Scientist: What surface does this nanobody cover on the 8-oxo-dGTP diphosphatase from Rhodothalassium salexigens?

Colleague: A patch of loops and strands rich in arginine and lysine, mixed with acidic and nonpolar side chains. The structures are computed, and every binding outcome is a prediction drawn from a modelled interface, not a measurement.

Scientist: The target sequence is: MTARVATAIQQSLSEPDPQPVVLSLVERMAANGPQILLVQRRDRSEGLAWVFPGGKVEPGETLADASAREVREEAGVTCRPLVQIKVRTHPRTGRRVTYWRCDWQTGDPHPAEPDKMTAARWMTPDEALDCLGPDVDPDVRRHLERLGTAG

The starting nanobody is: QVQLVETGGGLVQAGGSLRLSCVASGGTLSDYVMGWFRQAPGKERDFVAGIDWDDGYTYYQDSVKGRFTISRDNAKNTVYLQMNSLKPEDTAVYYCKAEDLRSVSPTGSSSVWGRGTLVTVSS

The predicted pose of the binder on its target:
């Protein structure tokens, strides 16, 4: 084994991949149409505070389980994970970022981690797009737009 | 609301070193990826290095690997960029950025930026 090959193997073994991230698109049908859950982060810029529930996937945890866990932890809501909408690799961190569609089951949204969140709210798809900002992932934007026109 | 202030820029000869600092105030850096970006005159702002505040995982642009080191001091709410073996092409305004780990978009618009610090590397 040449020194160059041995160095490459060493680097691969000593640099674990960063933990994947899941973001949960929790949806429900309300009397006024479809809604999606967003949470408001504490200590963020005004207008940039609203995000999907989510976080790092724990060791041994599936993406579906992580998506439901993060929703419960951050918003106090139980949901059923259904299907992956999008996977992308973060261009700077290299983390796998997966957007997971979930159906609401029970619970009223609230900031269940009050150290980190100031609010959790159901929003129409248009309200959610406004809160997420102009640079939301194009596939996620298309998903929310289709959701908003279905009603 | 988090605010970022960069220091440590200046004039240095090629082959020299500088250490940049970015001090955060007005909030916690939990769940942020902290980063350094740079912008040379007439060019787009480019990624240089980043560090996940919570777990310390680091990321580097290929052109700076082995020359630049990003680090953090959690107690001081500070991110550092140690720049060694500087080249004239490293000349730029260097910006500190705080980016929510899970609100990242292709353009990075949901971020907090510092005002920048000028680094000039003379030949």
């Amino acid at each position: 084994m040449t020194a160059r090959v041995a160095t490459a193997i060493q680097q691969s073994l000593s640099e674990p991949d960063p933990q994947p991230v899941v973001l949960s698109l929790v949806e429900r049908m309300a009397a006024n149409g479809p809604q999606i859950l967003l949470v408001q982060r504490r200590d963020r810029s005004e207008g940039l505070a609203w995000v999907f529930p989510g976080g790092k996937v724990e060791p041994g945890e599936t993406l579906a389980d992580a998506s439901a866990r993060e929703v419960r932890e951050e918003a106090g809501v139980t949901c059923r994970p259904l299907v992956q909408i999008k996977v992308r690799t973060h261009p700077r961190t290299g983390r796998r970022v997966t957007y997971w569609r979930c159906d609401w089951q029970t619970g009223d949204p609230h900031p269940a981690e009050p150290d980190k969140m100031t609010a959790a709210r159901w929003m129409t798809p248009d309200e959610a797009l406004d809160c997420l900002g102009p640079d939301v992932d194009p596939d996620v934007r298309r998903h929310l737009e289709r959701l908003g026109t279905a009603g | 609301q988090v605010q970022l202030v960069e220091t440590g820029g200046g004039l240095v000869q090629a082959g020299g070193s500088l250490r940049l600092s970015c001090v955060a105030s007005g909030g916690t850096l939990s769940d942020y990826v902290m980063g350094w970006f740079r912008q040379a005159p007439g060019k787009e702002r480019d990624f240089v290095a980043g560090i996940d505040w919570d777990d310390g995982y680091t990321y580097y642009q290929d052109s700076v690997k082995g020359r630049f080191t990003i680090s953090r001091d959690n107690a001081k709410n500070t991110v550092y960029l140690q720049m060694n073996s500087l080249k004239p092409e490293d000349t730029a305004v260097y910006y500190c950025k705080a980016e929510d780990l899970r609100s990242v978009s292709p353009t990075g618009s949901s971020s907090v930026w510092g005002r920048g610090t000028l680094v000039t590397v003379s030949s």

Numbering runs sequentially along each chain. Each trial is compared with the template, the best design so far. What happens with D55S in CDR2 plus R102Q, S105F and P106V in CDR3?

Colleague: That is expected to be a much weaker binder. The template's D55 forms salt bridges with target K56 and R95, and its R102 with target E74. The variant has no reliable pose, so the responsible change is unclear.

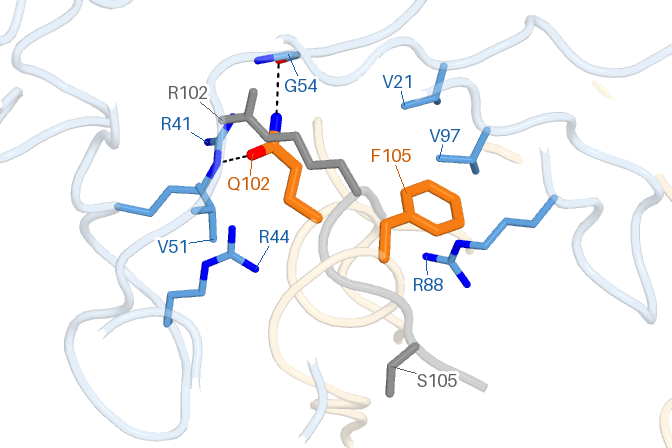
R102Q and S105F near target R41, V51, G54 and R88, with old side chains gray, new ones orange and target residues blue. In every panel, a dashed line is a polar contact in that particular model; the discussion ignores those that don't recur across predictions.

Scientist: And T28S in CDR1 with Y57S in CDR2?

Colleague: The predicted effect is neutral. S28 keeps the contact with target D43 and adds a backbone hydrogen bond to R44. S57 loses tyrosine's hydrogen bond to the target's P16 backbone and its packing on P18. The pose shifts and binder K65 pairs with target E15, perhaps compensating.

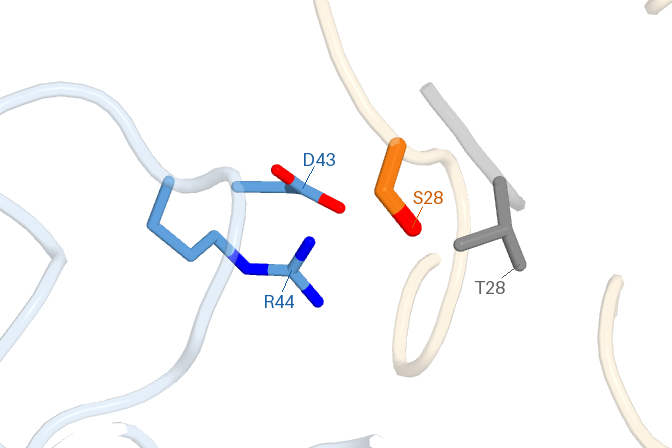
T28S beside target D43 and R44.

Scientist: What about Y57R alone?

Colleague: It is expected to be a stronger binder and becomes the template. Arginine preserves tyrosine's contacts with target P16 and P18. The benefit may arise elsewhere, as binder T28 gains a hydrogen bond to target D43 and binder L101 settles against target R95.

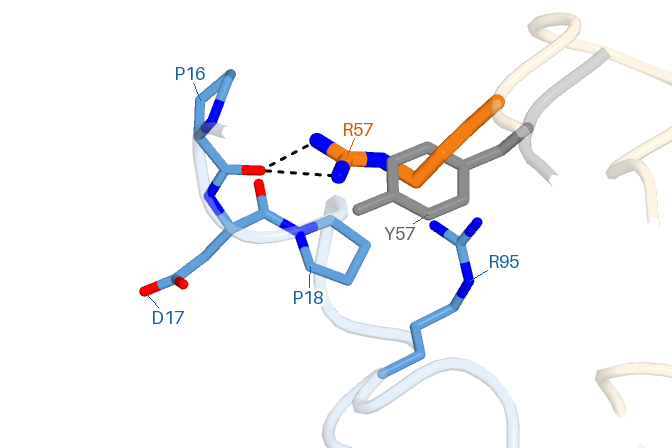
Y57R with target P16, D17, P18 and R95.

Scientist: How do R57E and R102W fare together?

Colleague: The predicted effect is strongly negative. E57 trades its contacts with target P16 and P18 for a salt bridge to R95. W102 lies against target V21 and L23 but loses arginine's bonds to E74 and the F52 and G54 backbone. Nonpolar bulk may be a poor substitute, though either change could be responsible.

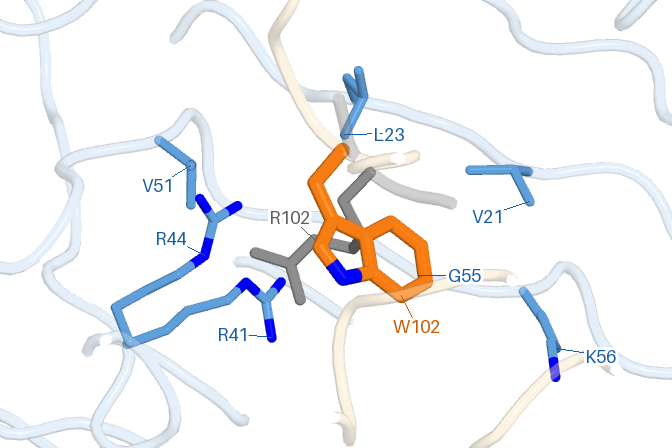
R102W among target V21, L23, R41 and G55.

Scientist: What does S109D do in CDR3?

Colleague: Predicted binding is essentially unchanged. Like serine, aspartate rests against target D135, now placing like charges together. The position seems tolerant, and the template stays.

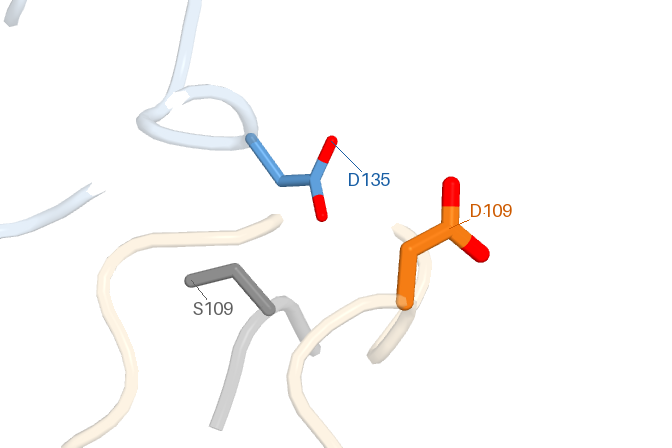
S109D beside target D135, with the old binder laid onto the new pose.

Scientist: Suppose we combine D55N, L101F, S103H and S110I?

Colleague: A weaker binder is expected. F101 extends its packing from target R95 to V21 and K56, H103 meets V51, and I110 meets L48. But neutral N55 loses the salt bridges to target K56 and R95, and H103 lacks serine's backbone hydrogen bond to R88. Those losses may outweigh the added packing.

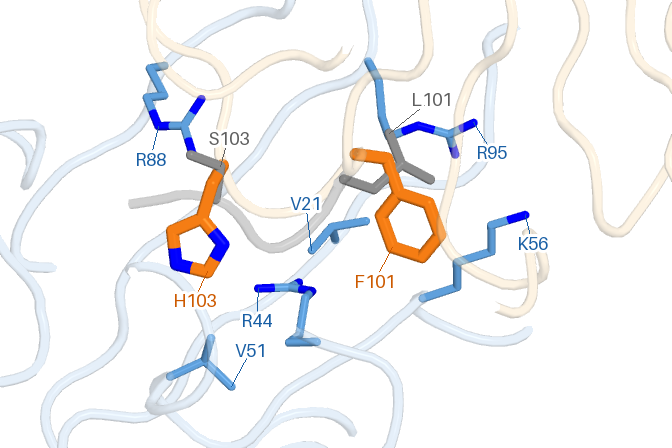
L101F and S103H near target V21, V51, K56, R88 and R95.

Scientist: And Y32F in CDR1 with R102I, S103A and S110N?

Colleague: Here the predicted effect is negative. Without its hydroxyl, F32 loses the hydrogen bond to target R44. I102 touches target R41 and G55 but has no polar tip for E74, A103 drops the backbone bond to R88, and N110 makes only glancing contact. The combined loss of polar contacts is a plausible cause.

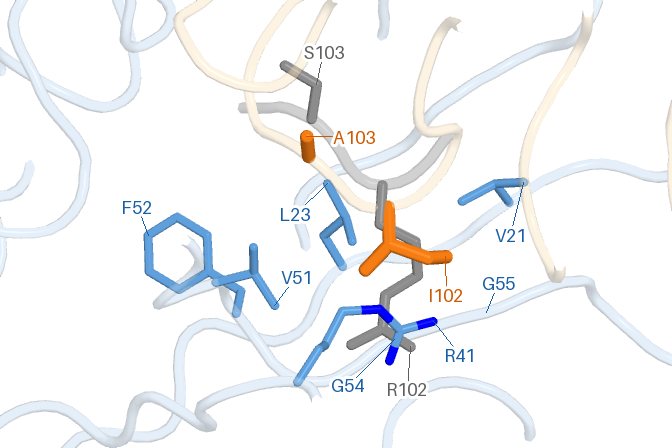
R102I and S103A near target R41, V51, F52, G54 and G55.

Scientist: What comes of V104Y in CDR3?

Colleague: The predicted effect is negligible. Valine nestles among target F52, Y99, L132 and V136, its backbone bonded to that of D137. Tyrosine loses that bond and lies along R88 and D135 through P138, apparently an even exchange.

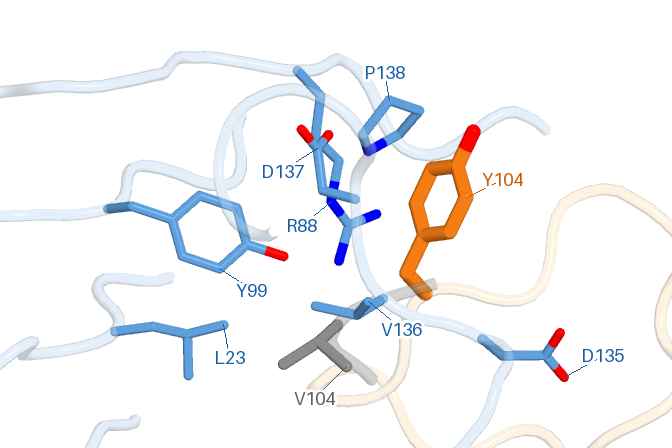
V104Y with target R88, Y99 and D135 through P138.

Scientist: And next door, S105R?

Colleague: That is expected to be a weaker binder. Serine hydrogen-bonds to the side chain and backbone of target D135. Arginine merely leans on it, forming no salt bridge despite the opposite charge. A short donor probably suits this spacing better.

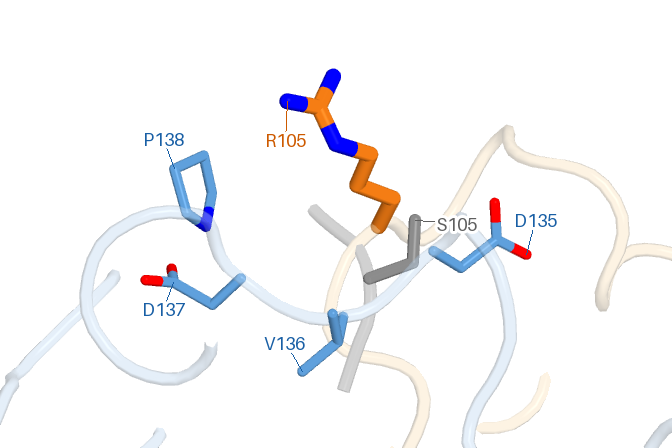
S105R beside target D135 through P138.

Scientist: What about S30D in CDR1 with V104T?

Colleague: The predicted effect is positive, and both enter the template. D30 keeps a backbone hydrogen bond to target R44 but loses that to R41. T104, shaped like valine, retains the target D137 backbone bond and most of the packing. Extra negative charge near the target's arginines might help, but neither change is isolated.

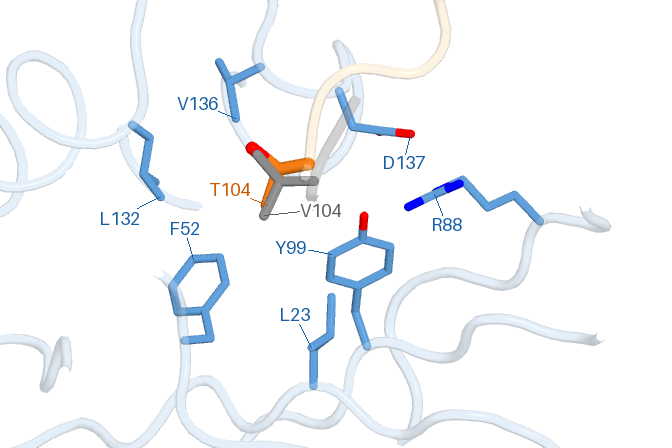
V104T among target F52, Y99, L132, V136 and D137.

Scientist: How about T28N, V33I, R102Q and S111G?

Colleague: A stronger binder is expected, so all are carried forward. Q102 keeps the bonds to the target's F52 and G54 backbone and replaces the E74 salt bridge with hydrogen bonds to E74 and R41. An amide both donates and accepts, which may suit these oppositely charged neighbours. N28 and I33 only graze the target, G111 has no lasting contact, and binder D31 gains a salt bridge to target K116. R102Q also appears in the first trial, so the credit belongs to this combination.

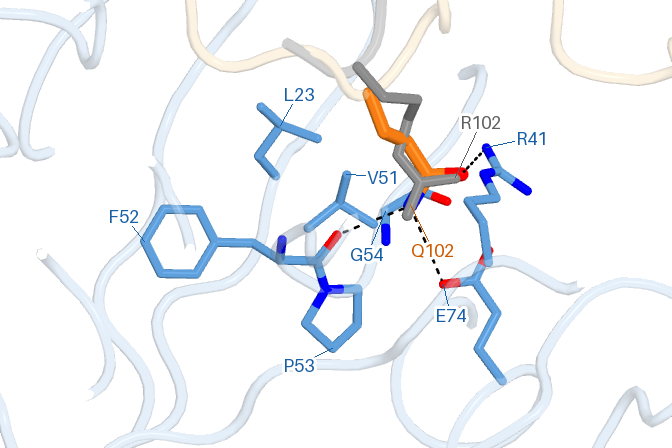
R102Q with target L23, R41, F52, G54 and E74.

Scientist: What happens with E99D in CDR3?

Colleague: The predicted effect is sharply negative. Aspartate keeps the salt bridge to target R92 but loses the hydrogen bond to H90, and binder Q102 loses its bonds to target R41 and G54. Glutamate's extra carbon probably provides the reach to hold the loop in place.

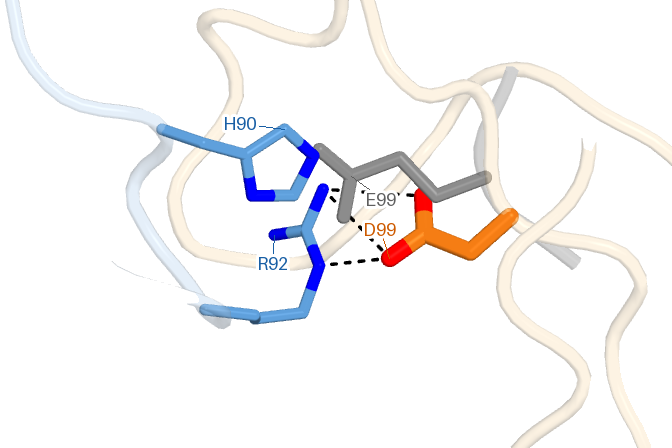
E99D beside target H90 and R92.

Scientist: And Y32D, D52L, Y59W and L101E together?

Colleague: That is expected to be a far weaker binder. D32 pairs with target R44, E101 pairs with K56, and W59 bonds to the R92 backbone. However, L52 gives up the salt bridges to target K56 and R95, binder D55 also loses K56, and E101 leaves R95. New charge pairs apparently cannot replace that arrangement.

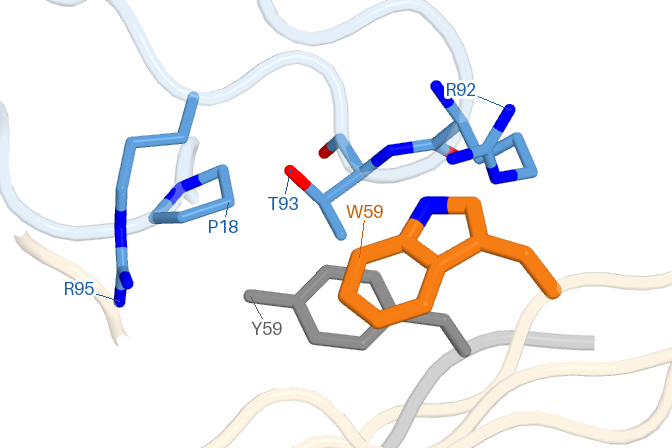
Y59W near target P18, R92, T93 and R95.

Scientist: What does S109L do?

Colleague: The predicted effect is positive, making this the template. Leucine abandons a hydrogen bond to target D135 and only brushes R92. Binder K97 is no longer close to the like-charged target R92, which may help, but the contacts offer no clear explanation.

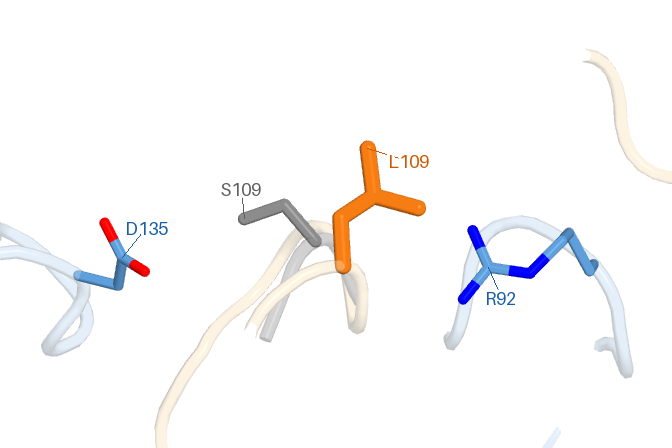
S109L with target R92 and D135.

Scientist: And R57F?

Colleague: A much weaker binder is expected. Phenylalanine lies on target P16, D17 and P18 but cannot hydrogen-bond to the P16 backbone as arginine does. That may contribute, yet serine loses the same bond in an earlier, neutral combination, so it is an incomplete explanation.

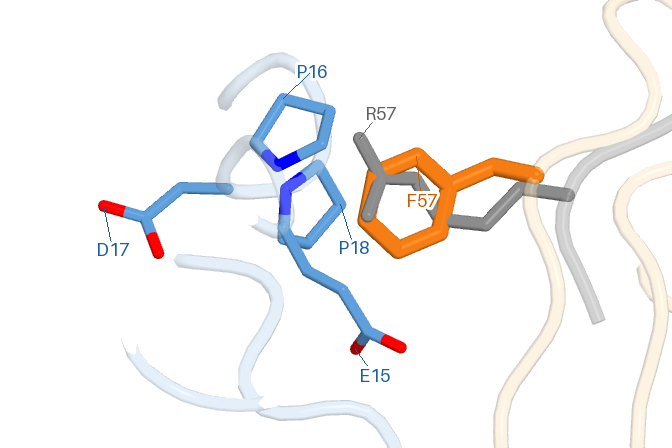
R57F against target E15 through P18.

Scientist: What about D52G, S103T, G108L and L109I?

Colleague: The predicted effect is heavily negative. T103 keeps the backbone bond to target R88, while L108 and I109 make little or no contact. G52 loses the salt bridges to target K56 and R95, and binder D55 again loses K56. Removing D52 is a likely cause, though it is never changed alone.

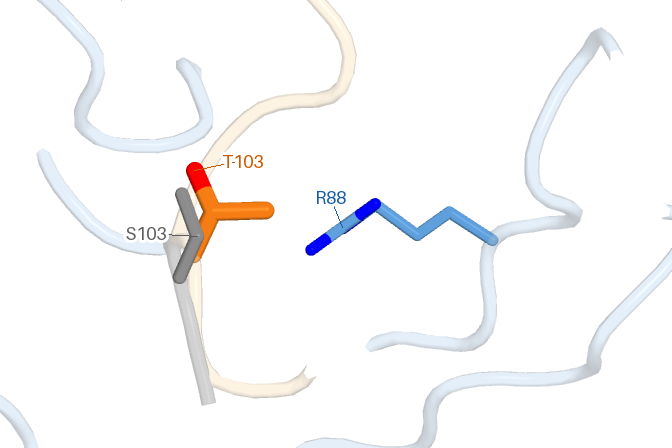
S103T beside target R88.

Scientist: Which design is best overall?

Colleague: The one carrying T28N, S30D, V33I, Y57R, R102Q, V104T, S109L and S111G. It is expected to be a much stronger binder than the start, and its interface is modelled with confidence.

Its sequence is: QVQLVETGGGLVQAGGSLRLSCVASGGNLDDYIMGWFRQAPGKERDFVAGIDWDDGRTYYQDSVKGRFTISRDNAKNTVYLQMNSLKPEDTAVYYCKAEDLQSTSPTGLSGVWGRGTLVTVSS

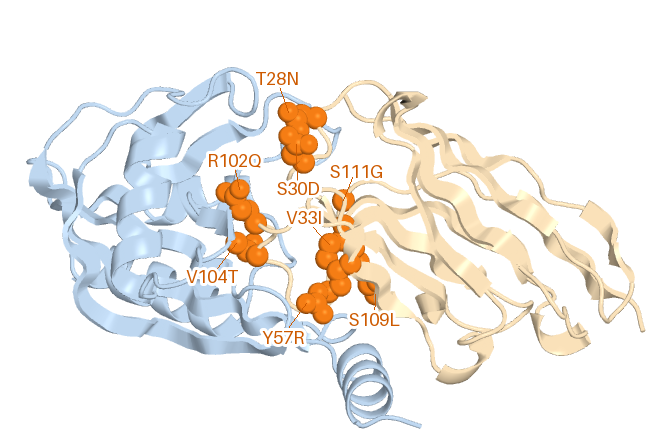
The final complex, with the target pale blue, the binder pale orange and side chains that differ from the start as orange spheres.

Scientist: So what does this target want from a binder?

Colleague: The predictions favor acidic side chains facing its basic ones: binder D31 and D100 at target R41, and binder D52, D54 and D55 around target K56, with D52 also reaching R95. Binder position 99 needs glutamate's length to span target H90 and R92, and arginine at 57 suits the target's P16 to P18 loop.

In CDR3, they favor leucine at 101 against target K56 and R95, a long polar side chain at 102 reaching E74 and the F52 backbone, and small residues at 103 to 105, where the loop bonds to target R88 and D137. Binder position 109 is more permissive.

The clearest things to avoid are aspartate at binder position 99, phenylalanine at 57 and arginine at 105. On evidence from combinations alone, the predictions also discourage removing the charge at 52 or 55 and making 102 nonpolar.